Designing a minibinder against ADP-ribose pyrophosphatase YjhB

The target is YjhB, a NUDIX-family ADP-ribose pyrophosphatase from Actinomycetota.

Target sequence, possibly one domain of the protein: MPDFIHSEAFRALPRKRVGAGALITNPSHEVLLVKPTYKDAWEIPGGLVEAGESPRAAATRELREELGLDVTVGRLLVVDWDAPGVLPDDGLMLVYAAAPFDTSRIALASGELSDWAWCDRPTVRERLVDYKARRVEAALDAHASGGIAELEDGYPVTALNDIKRTPSQGRTESTRRVP

Starting binder, 77 residues: GFELFVELMDLLKDPDEDDDERIEELLELIEEYIQEIKEAGLDNAEYQADMGRDMNNHGKKKFRRAKEERERRRRNR

Computed backbone of the complex, before any changes:
Amino acid sequence: MPDFIHSEAFRALPRKRVGAGALITNPSHEVLLVKPTYKDAWEIPGGLVEAGESPRAAATRELREELGLDVTVGRLLVVDWDAPGVLPDDGLMLVYAAAPFDTSRIALASGELSDWAWCDRPTVRERLVDYKARRVEAALDAHASGGIAELEDGYPVTALNDIKRTPSQGRTESTRRVP
Amino acid sequence: GFELFVELMDLLKDPDEDDDERIEELLELIEEYIQEIKEAGLDNAEYQADMGRDMNNHGKKKFRRAKEERERRRRNR
């Protein structure tokens, strides 16, 4: 009988990339953002989940690698599906809560990040690419409510009115209004 | 365009010093491709470029770590 793990069928199973990030907040409800050296937009701390690693472990590892912080993350706030585009596969992006800690201990991974800052919601909208700004705002809402947000390209899947999210049109809703 | 990402990830599965020059070339080609997407002005160009930059950075990180591990092993002999 064929060994399924090594079979052609097993190797052909659909896959998704998985990302994991951390929503770090302060008592003023600001979010910790980091500035990558490789692009103009800012991000929450995070990165891709490695083989054999849980998404929670990946978020924790990225805090250590990017900020020099040795903390575990809390509850899940967001699951966001990224449609395929430049990358051949679609992705699932998870955002976990994390409480602030002694920020004087932040040690940026200087080859990868040039800055960090506490940012309010208007600043999140200014600094992040639109789909990621929606993800972070949903994460802030879920943090406040005690819930979890399920998104596609940063849009809630439970939205009552249909927003243009079709794969053939890209994933942004910059010029459209739902009546 | 995305074939470059596929080749890059294939080479980084099992990094080999013999592949370093090709990996460096792929990272540059991918950066040029991302810039072309931005300049083309497509409806979802910003979204696609952002994802591309994140993936290319992931590849850069894996490459750097592979080189550091090789150097650490050489120094510890």
């Amino acid at each position: 009988m064929p060994d399924f793990i090594h079979s052609e069928a097993f190797r052909a199973l659909p896959r998704k990339r998985v990302g994991a990030g951390a929503l770090i907040t302060n008592p003023s409800h600001e979010v910790l953002l980091v500035k990558p050296t490789y692009k103009d937009a800012w991000e929450i701390p995070g990165g891709l989940v490695e083989a054999g690693e849980s998404p929670r472990a990946a978020a924790t590892r990225e805090l250590r690698e990017e900020l020099g912080l040795d903390v575990t993350v809390g509850r899940l706030l967001v699951v966001d599906w990224d449609a395929p585009g430049v990358l051949p596969d679609d992705g699932l992006m998870l955002v976990y809560a994390a409480a602030p800690f002694d920020t004087s201990r932040i040690a940026l991974a200087s080859g990868e990040l040039s800055d960090w800052a506490w940012c309010d919601r208007p600043t999140v909208r200014e600094r992040l690419v639109d789909y990621k700004a929606r993800r972070v705002e949903a994460a802030l809402d879920a943090h406040a409510s005690g819930g979890i947000a399920e998104l596609e390209d940063g849009y809630p899947v439970t939205a009552l009115n249909d927003i243009k999210r079709t794969p053939s049109q890209g994933r942004t809703e910059s010029t459209r209004r739902v009546p | 365009g995305f074939e470059l990402f596929v080749e890059l990830m294939d080479l980084l599965k099992d990094p080999d010093e013999d592949d370093d020059e090709r990996i460096e070339e792929l990272l540059e080609l991918i950066e040029e491709y991302i810039q072309e997407i931005k300049e083309a002005g497509l409806d979802n160009a910003e979204y696609q470029a952002d994802m591309g930059r994140d993936m290319n950075n992931h590849g850069k990180k894996k490459f750097r770590r592979a080189k550091e591990e090789r150097e650490r092993r050489r120094r510890n002999r």

The target's site includes lysines K39 and K132, tyrosines Y38 and Y131, and a nonpolar loop segment, V86 to P88. All structures and shifts in binding described here come from computation, not measurement. Each trial changes the binder and is compared with the reference, the best design so far. Contact partners are always target residues.

1. What happens with Y47→F and D50→L in helix 3? Y47 hydrogen-bonds to D153 and the A83 backbone, while D50 forms salt bridges with K39 and K132 and hydrogen-bonds to Y131. Predicted binding is greatly reduced, and no reliable pose emerges. Both changes remove hydrogen-bonding groups, so either could be responsible.

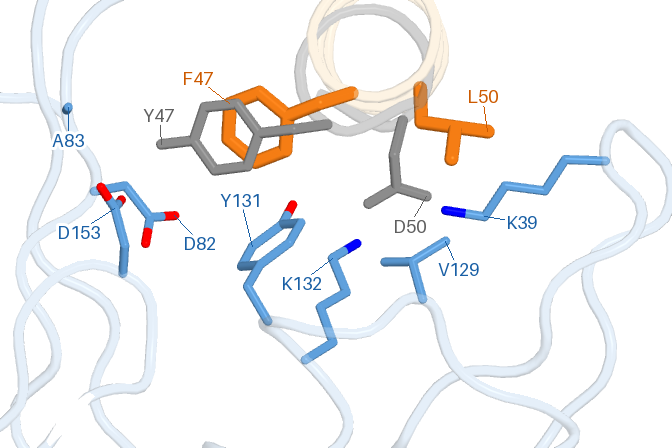
Y47→F and D50→L near target K39, A83, K132 and D153, with old side chains gray, new ones orange and target residues blue. Each close-up shows one of several predicted models, with close polar atoms joined by dashes; the text counts only contacts that most of the models share.

2. How do D50→Q and R53→Y fare, when D50 pairs with the lysines and R53 rests against Y38 and K39? Predicted binding is essentially unchanged, so the reference stays. Q50 hydrogen-bonds to K39 and still touches V129 and Y131, while Y53 keeps the arginine's partners. A neutral amide can apparently replace the acid, at least alongside Y53.

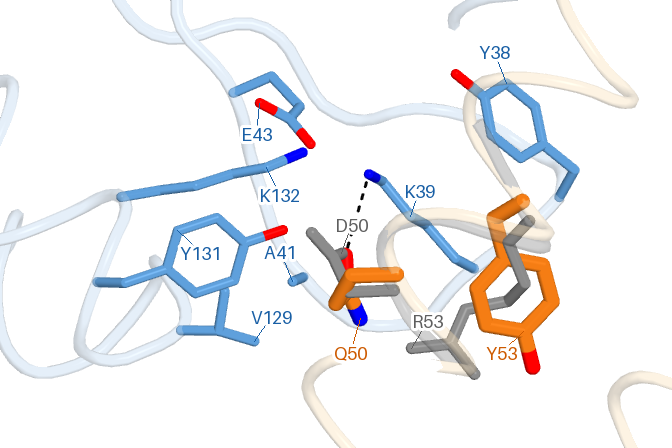
D50→Q and R53→Y beside target Y38, K39 and Y131.

3. What if D50→H alters the lysines' partner while M51→W enlarges its neighbor, which touches D82? Predicted binding is sharply reduced. The binder cannot be placed with confidence; the rings may fit poorly among these polar groups.

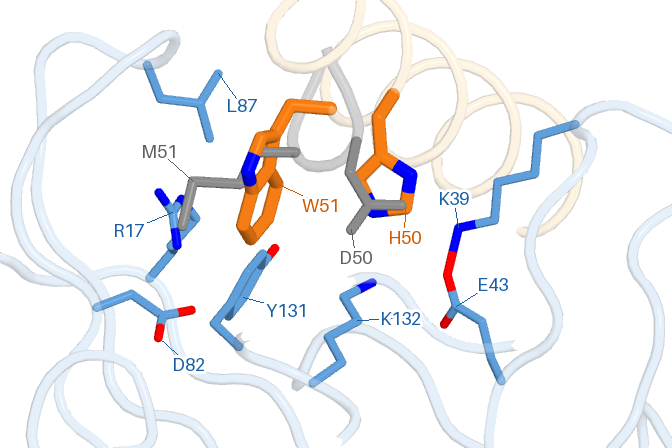
D50→H and M51→W near target K39, D82 and K132.

4. What follows from V6→E in helix 1 and D54→W in helix 3? V6 grazes P88, while D54 hydrogen-bonds to Y38 and pairs with K39 and K132. The result is greatly reduced predicted binding, with no dependable pose. Losing the salt bridges is a plausible cause, though a new charge near the nonpolar loop could contribute.

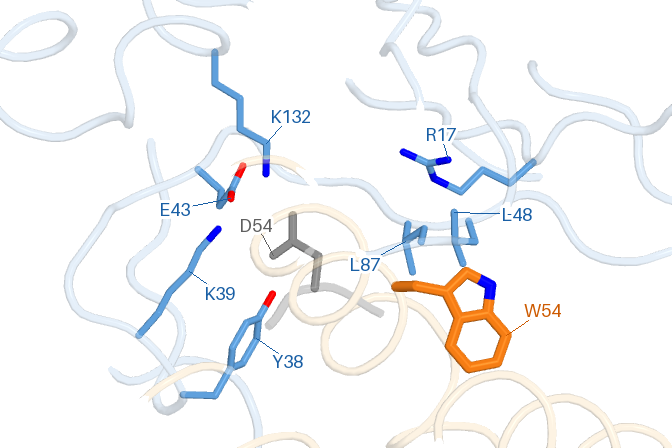
D54→W, overlaid on the reference pose, near target Y38, K39 and K132.

5. Where do E46→L, D50→H and K61→A lead? Along helix 3, E46 touches V129, D50 bridges the lysines, and K61 pairs with E62 and contacts E112. Predicted binding is much reduced. The new contacts are uncertain, but removing charge pairs at separate points may loosen the helix's hold.

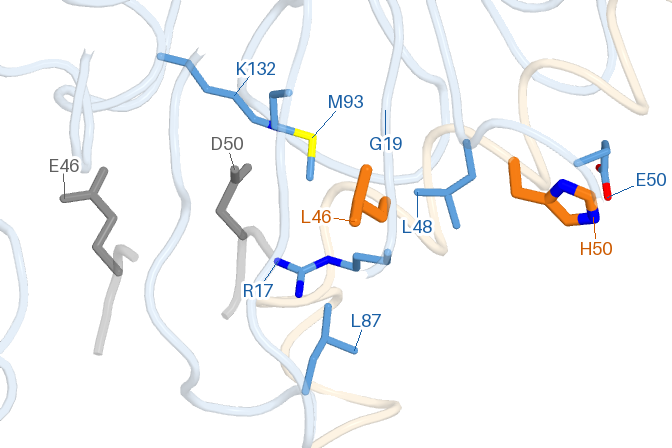
E46→L and D50→H, overlaid on the reference pose, with target R17, L48 and K132.

6. What comes of F2→N and F5→N in helix 1, where F2 brushes V86 and P88 and F5 lies against V86 and L87? Predicted binding is about the same, and neither change is kept. N2 touches L87 and hydrogen-bonds to D89, N5 has no lasting contact, and binder K61 gains a salt bridge with E112. These gains may offset the lost packing.

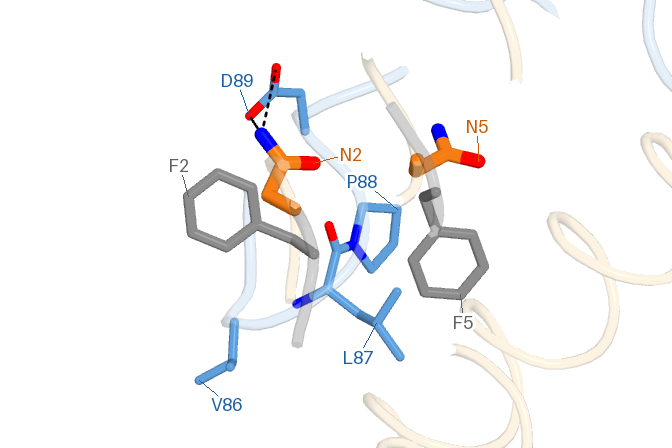
F2→N and F5→N beside target V86, L87, P88 and D89.

7. How does helix 3 take A49→L, D50→Y and R53→D? A49 grazes V86, D50 pairs with the lysines, and R53 leans on Y38 and K39. Predicted binding is strongly reduced, leaving no trustworthy pose. An acid at position 53 seems not to compensate for the one lost at 50, although added bulk could also interfere.

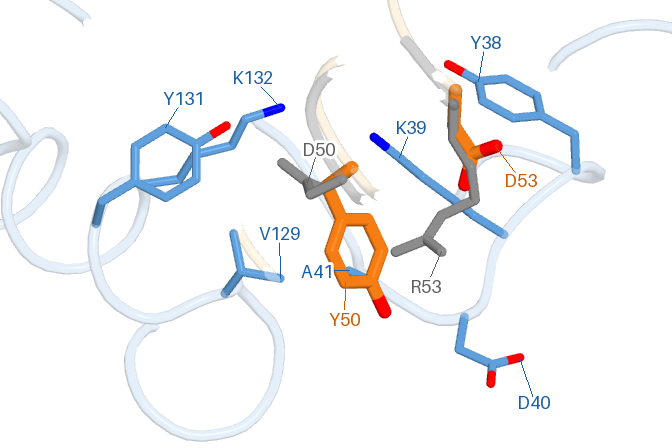
D50→Y and R53→D near target Y38, K39 and K132.

8. What about D43→H, D50→M and K61→Y? Binder loop residue D43 has no stable partner, whereas D50 pairs with the lysines and K61 with E62. Predicted binding is reduced by a wide margin, and the placement is uncertain. Methionine is flexible like glutamine but lacks its amide, which may be part of the cost.

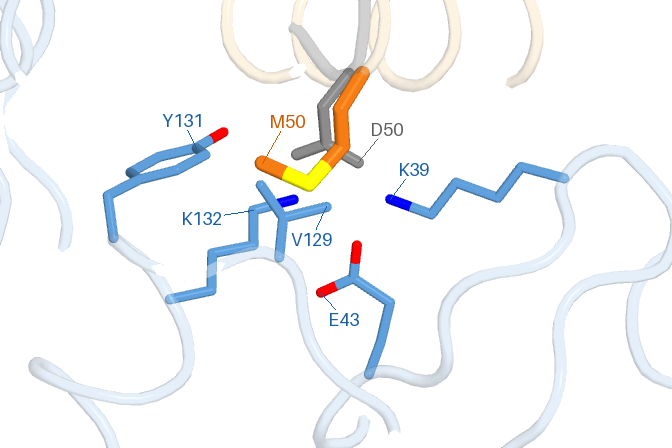
D50→M, overlaid on the reference pose, near target K39, Y131 and K132.

9. What is the effect of D50→Y, N57→W and R64→N in helix 3, where D50 meets the lysines, N57 touches Y38 and R64 forms a salt bridge with E112? Predicted binding is greatly reduced. Without a reliable pose, lost charge pairs and crowding by the rings both remain possible causes.

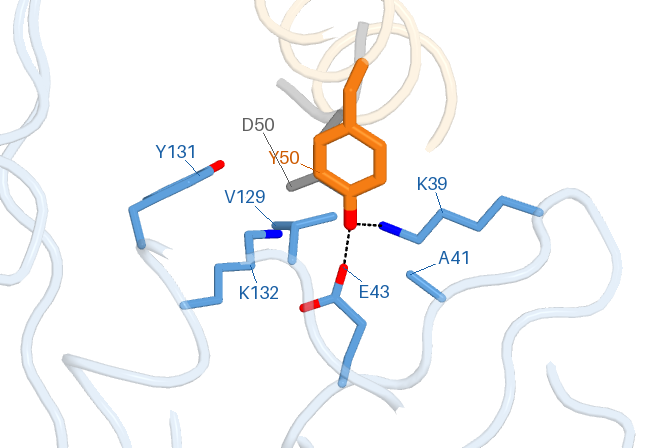
D50→Y near target K39, Y131 and K132.

10. How do D50→F, N57→W and R64→K compare, acting on those same contacts with the lysines, Y38 and E112? Again predicted binding is far below the reference, with no settled pose. Position 64 stays positive this time, so suspicion falls more on the new rings.

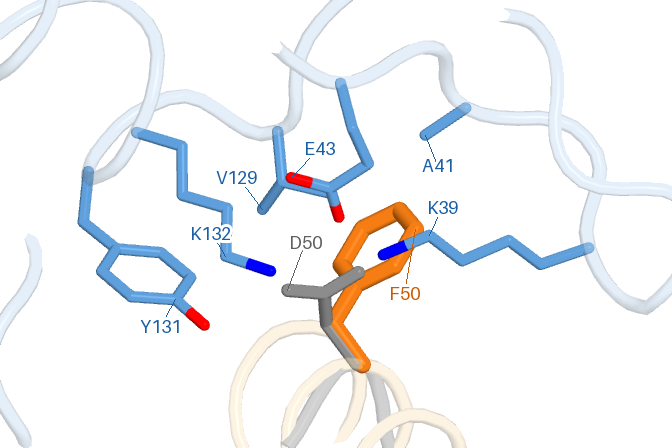
D50→F, overlaid on the reference pose, near target K39, Y131 and K132.

11. What do V6→Y, N44→T and D50→Y bring? V6 brushes P88, N44 in the binder's loop touches G170, and D50 pairs with the lysines. They leave predicted binding sharply reduced and the pose unresolved. Every design with a ring at position 50 has fared similarly, suggesting a poor fit, though none tests that change alone.

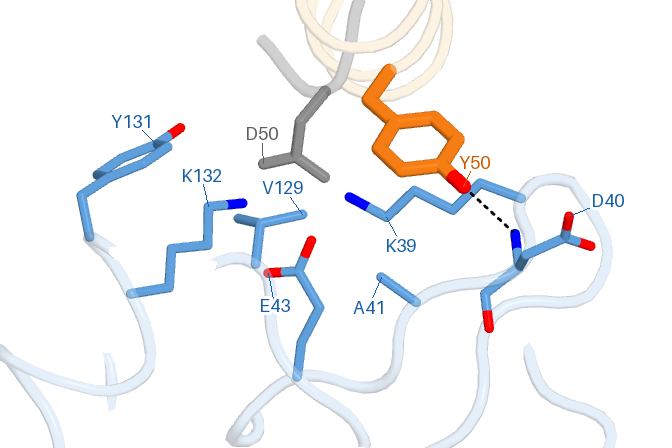
D50→Y among target K39, E43, Y131 and K132.

12. What happens when K61→Y and R64→H replace the helix 3 residues paired with E62 and E112? Predicted binding is heavily reduced. No dependable contacts emerge, but this acidic patch probably prefers positive side chains to largely neutral rings.

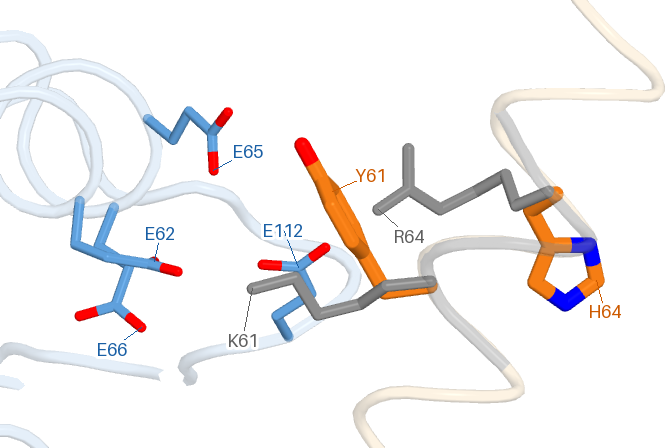
K61→Y and R64→H, overlaid on the reference pose, near target E62 and E112.

13. How do F2→S, Q48→N and R65→K fare? F2 grazes V86 and P88; in helix 3, Q48 touches V86, and R65 pairs with E65 while lying near target R61. Predicted binding is greatly improved, and this design becomes the reference. N48 contacts G85 and V86 and hydrogen-bonds to the V86 backbone, S2 only brushes the loop, and K65 has no lasting partner. Binder M51 and M55 gain contacts with L87 and L48, respectively. The shorter amide may seat the helix better, though its contribution is not isolated.

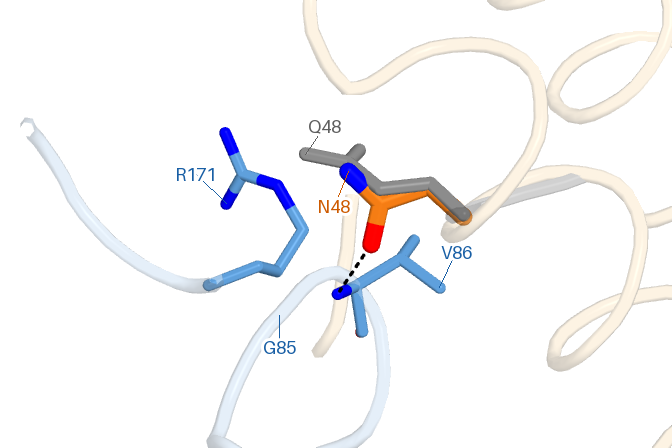
Q48→N beside target G85 and V86.

14. What results from F5→Y and E46→L, given that F5 now rests on L87 and E46 touches V129 near the like-charged D130? Predicted binding is much reduced. Y5 makes no stable contact, L46 hardly reaches V129, and binder V6 loses its contact with P88. Lost packing may matter, but position 5 also loses contact in trial 6 at no net cost, so the explanation is incomplete.

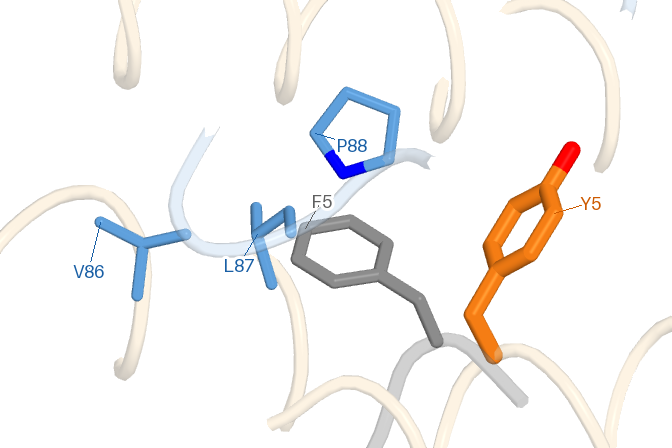
F5→Y beside target V86, L87 and P88.

15. What do L27→I and M51→Q do? L27 in helix 2 has no regular partner, while M51 lies against D82, L87 and Y131. Predicted binding is improved, and both changes enter the reference. Q51 hydrogen-bonds to R17, D82 and Y131 and still touches L87, although binder Y47 loses its bond to D153 and binder N48 its contact with G85. Since I27 stays off the interface, the likelier cause is an amide satisfying polar groups that methionine cannot.

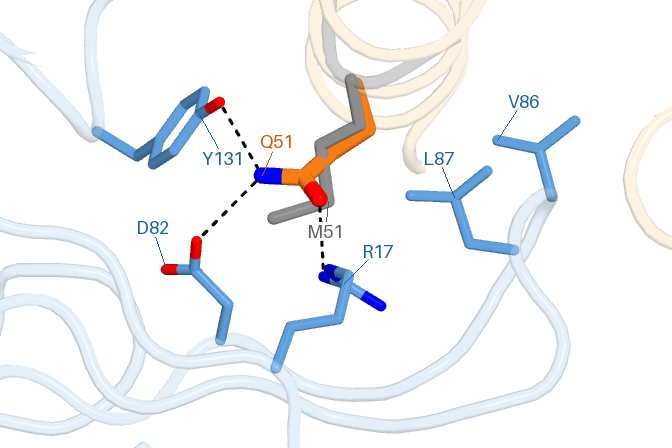
M51→Q among target R17, D82, L87 and Y131.

16. What follows from F5→D, Y33→F and Y47→V? F5 contacts V86 and L87, Y33 in helix 2 touches V86, and Y47 rests on Y131 and hydrogen-bonds to the A83 backbone. Predicted binding is greatly reduced, with no reliable pose. Valine lacks tyrosine's reach and hydroxyl, and aspartate may suit the nonpolar loop poorly; either could explain the loss.

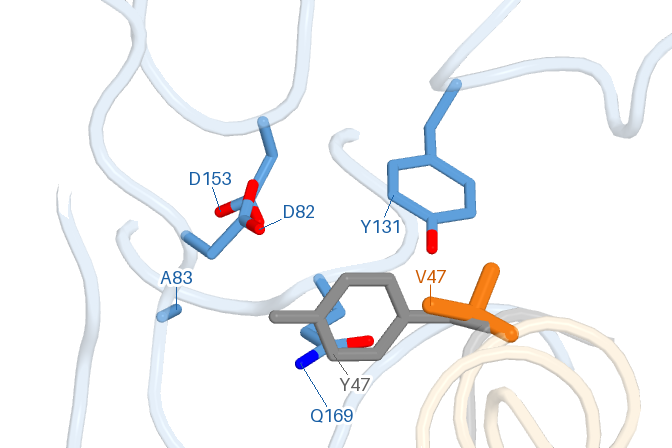
Y47→V near target A83, Y131 and D153.

The best design is that of trial 15, carrying F2→S, L27→I, Q48→N, M51→Q and R65→K. Its modelled interface is confident, and its predicted binding is greatly improved over the start.

Final sequence: GSELFVELMDLLKDPDEDDDERIEELIELIEEYIQEIKEAGLDNAEYNADQGRDMNNHGKKKFRKAKEERERRRRNR

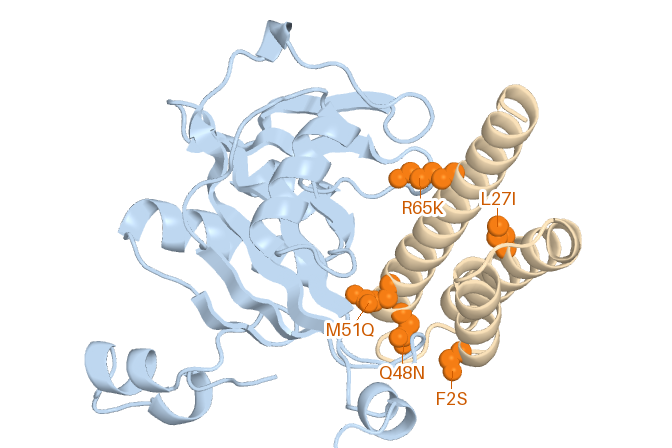
The final complex, with the target pale blue, the binder pale orange and side chains that differ from the start as orange spheres.

The predictions favor a binder whose helix 3 carries the interface with a largely polar face. That means aspartates at 50 and 54 facing target K39 and K132, tyrosine at 47 reaching the A83 backbone, asparagine at 48 for the V86 backbone, and glutamine at 51 for R17, D82 and Y131. They also favor positive side chains at 61 and 64 near target E112. Binder F5, V6, Y33, I37 and M55 cover the target's nonpolar loop, though F5 appears replaceable in some settings.

Glutamine seems tolerated at 50, but the predictions argue against rings or nonpolar residues there, tryptophan at 51, 54 or 57, and removing the hydroxyl at 47. Because every trial combines changes, each of these preferences remains an inference.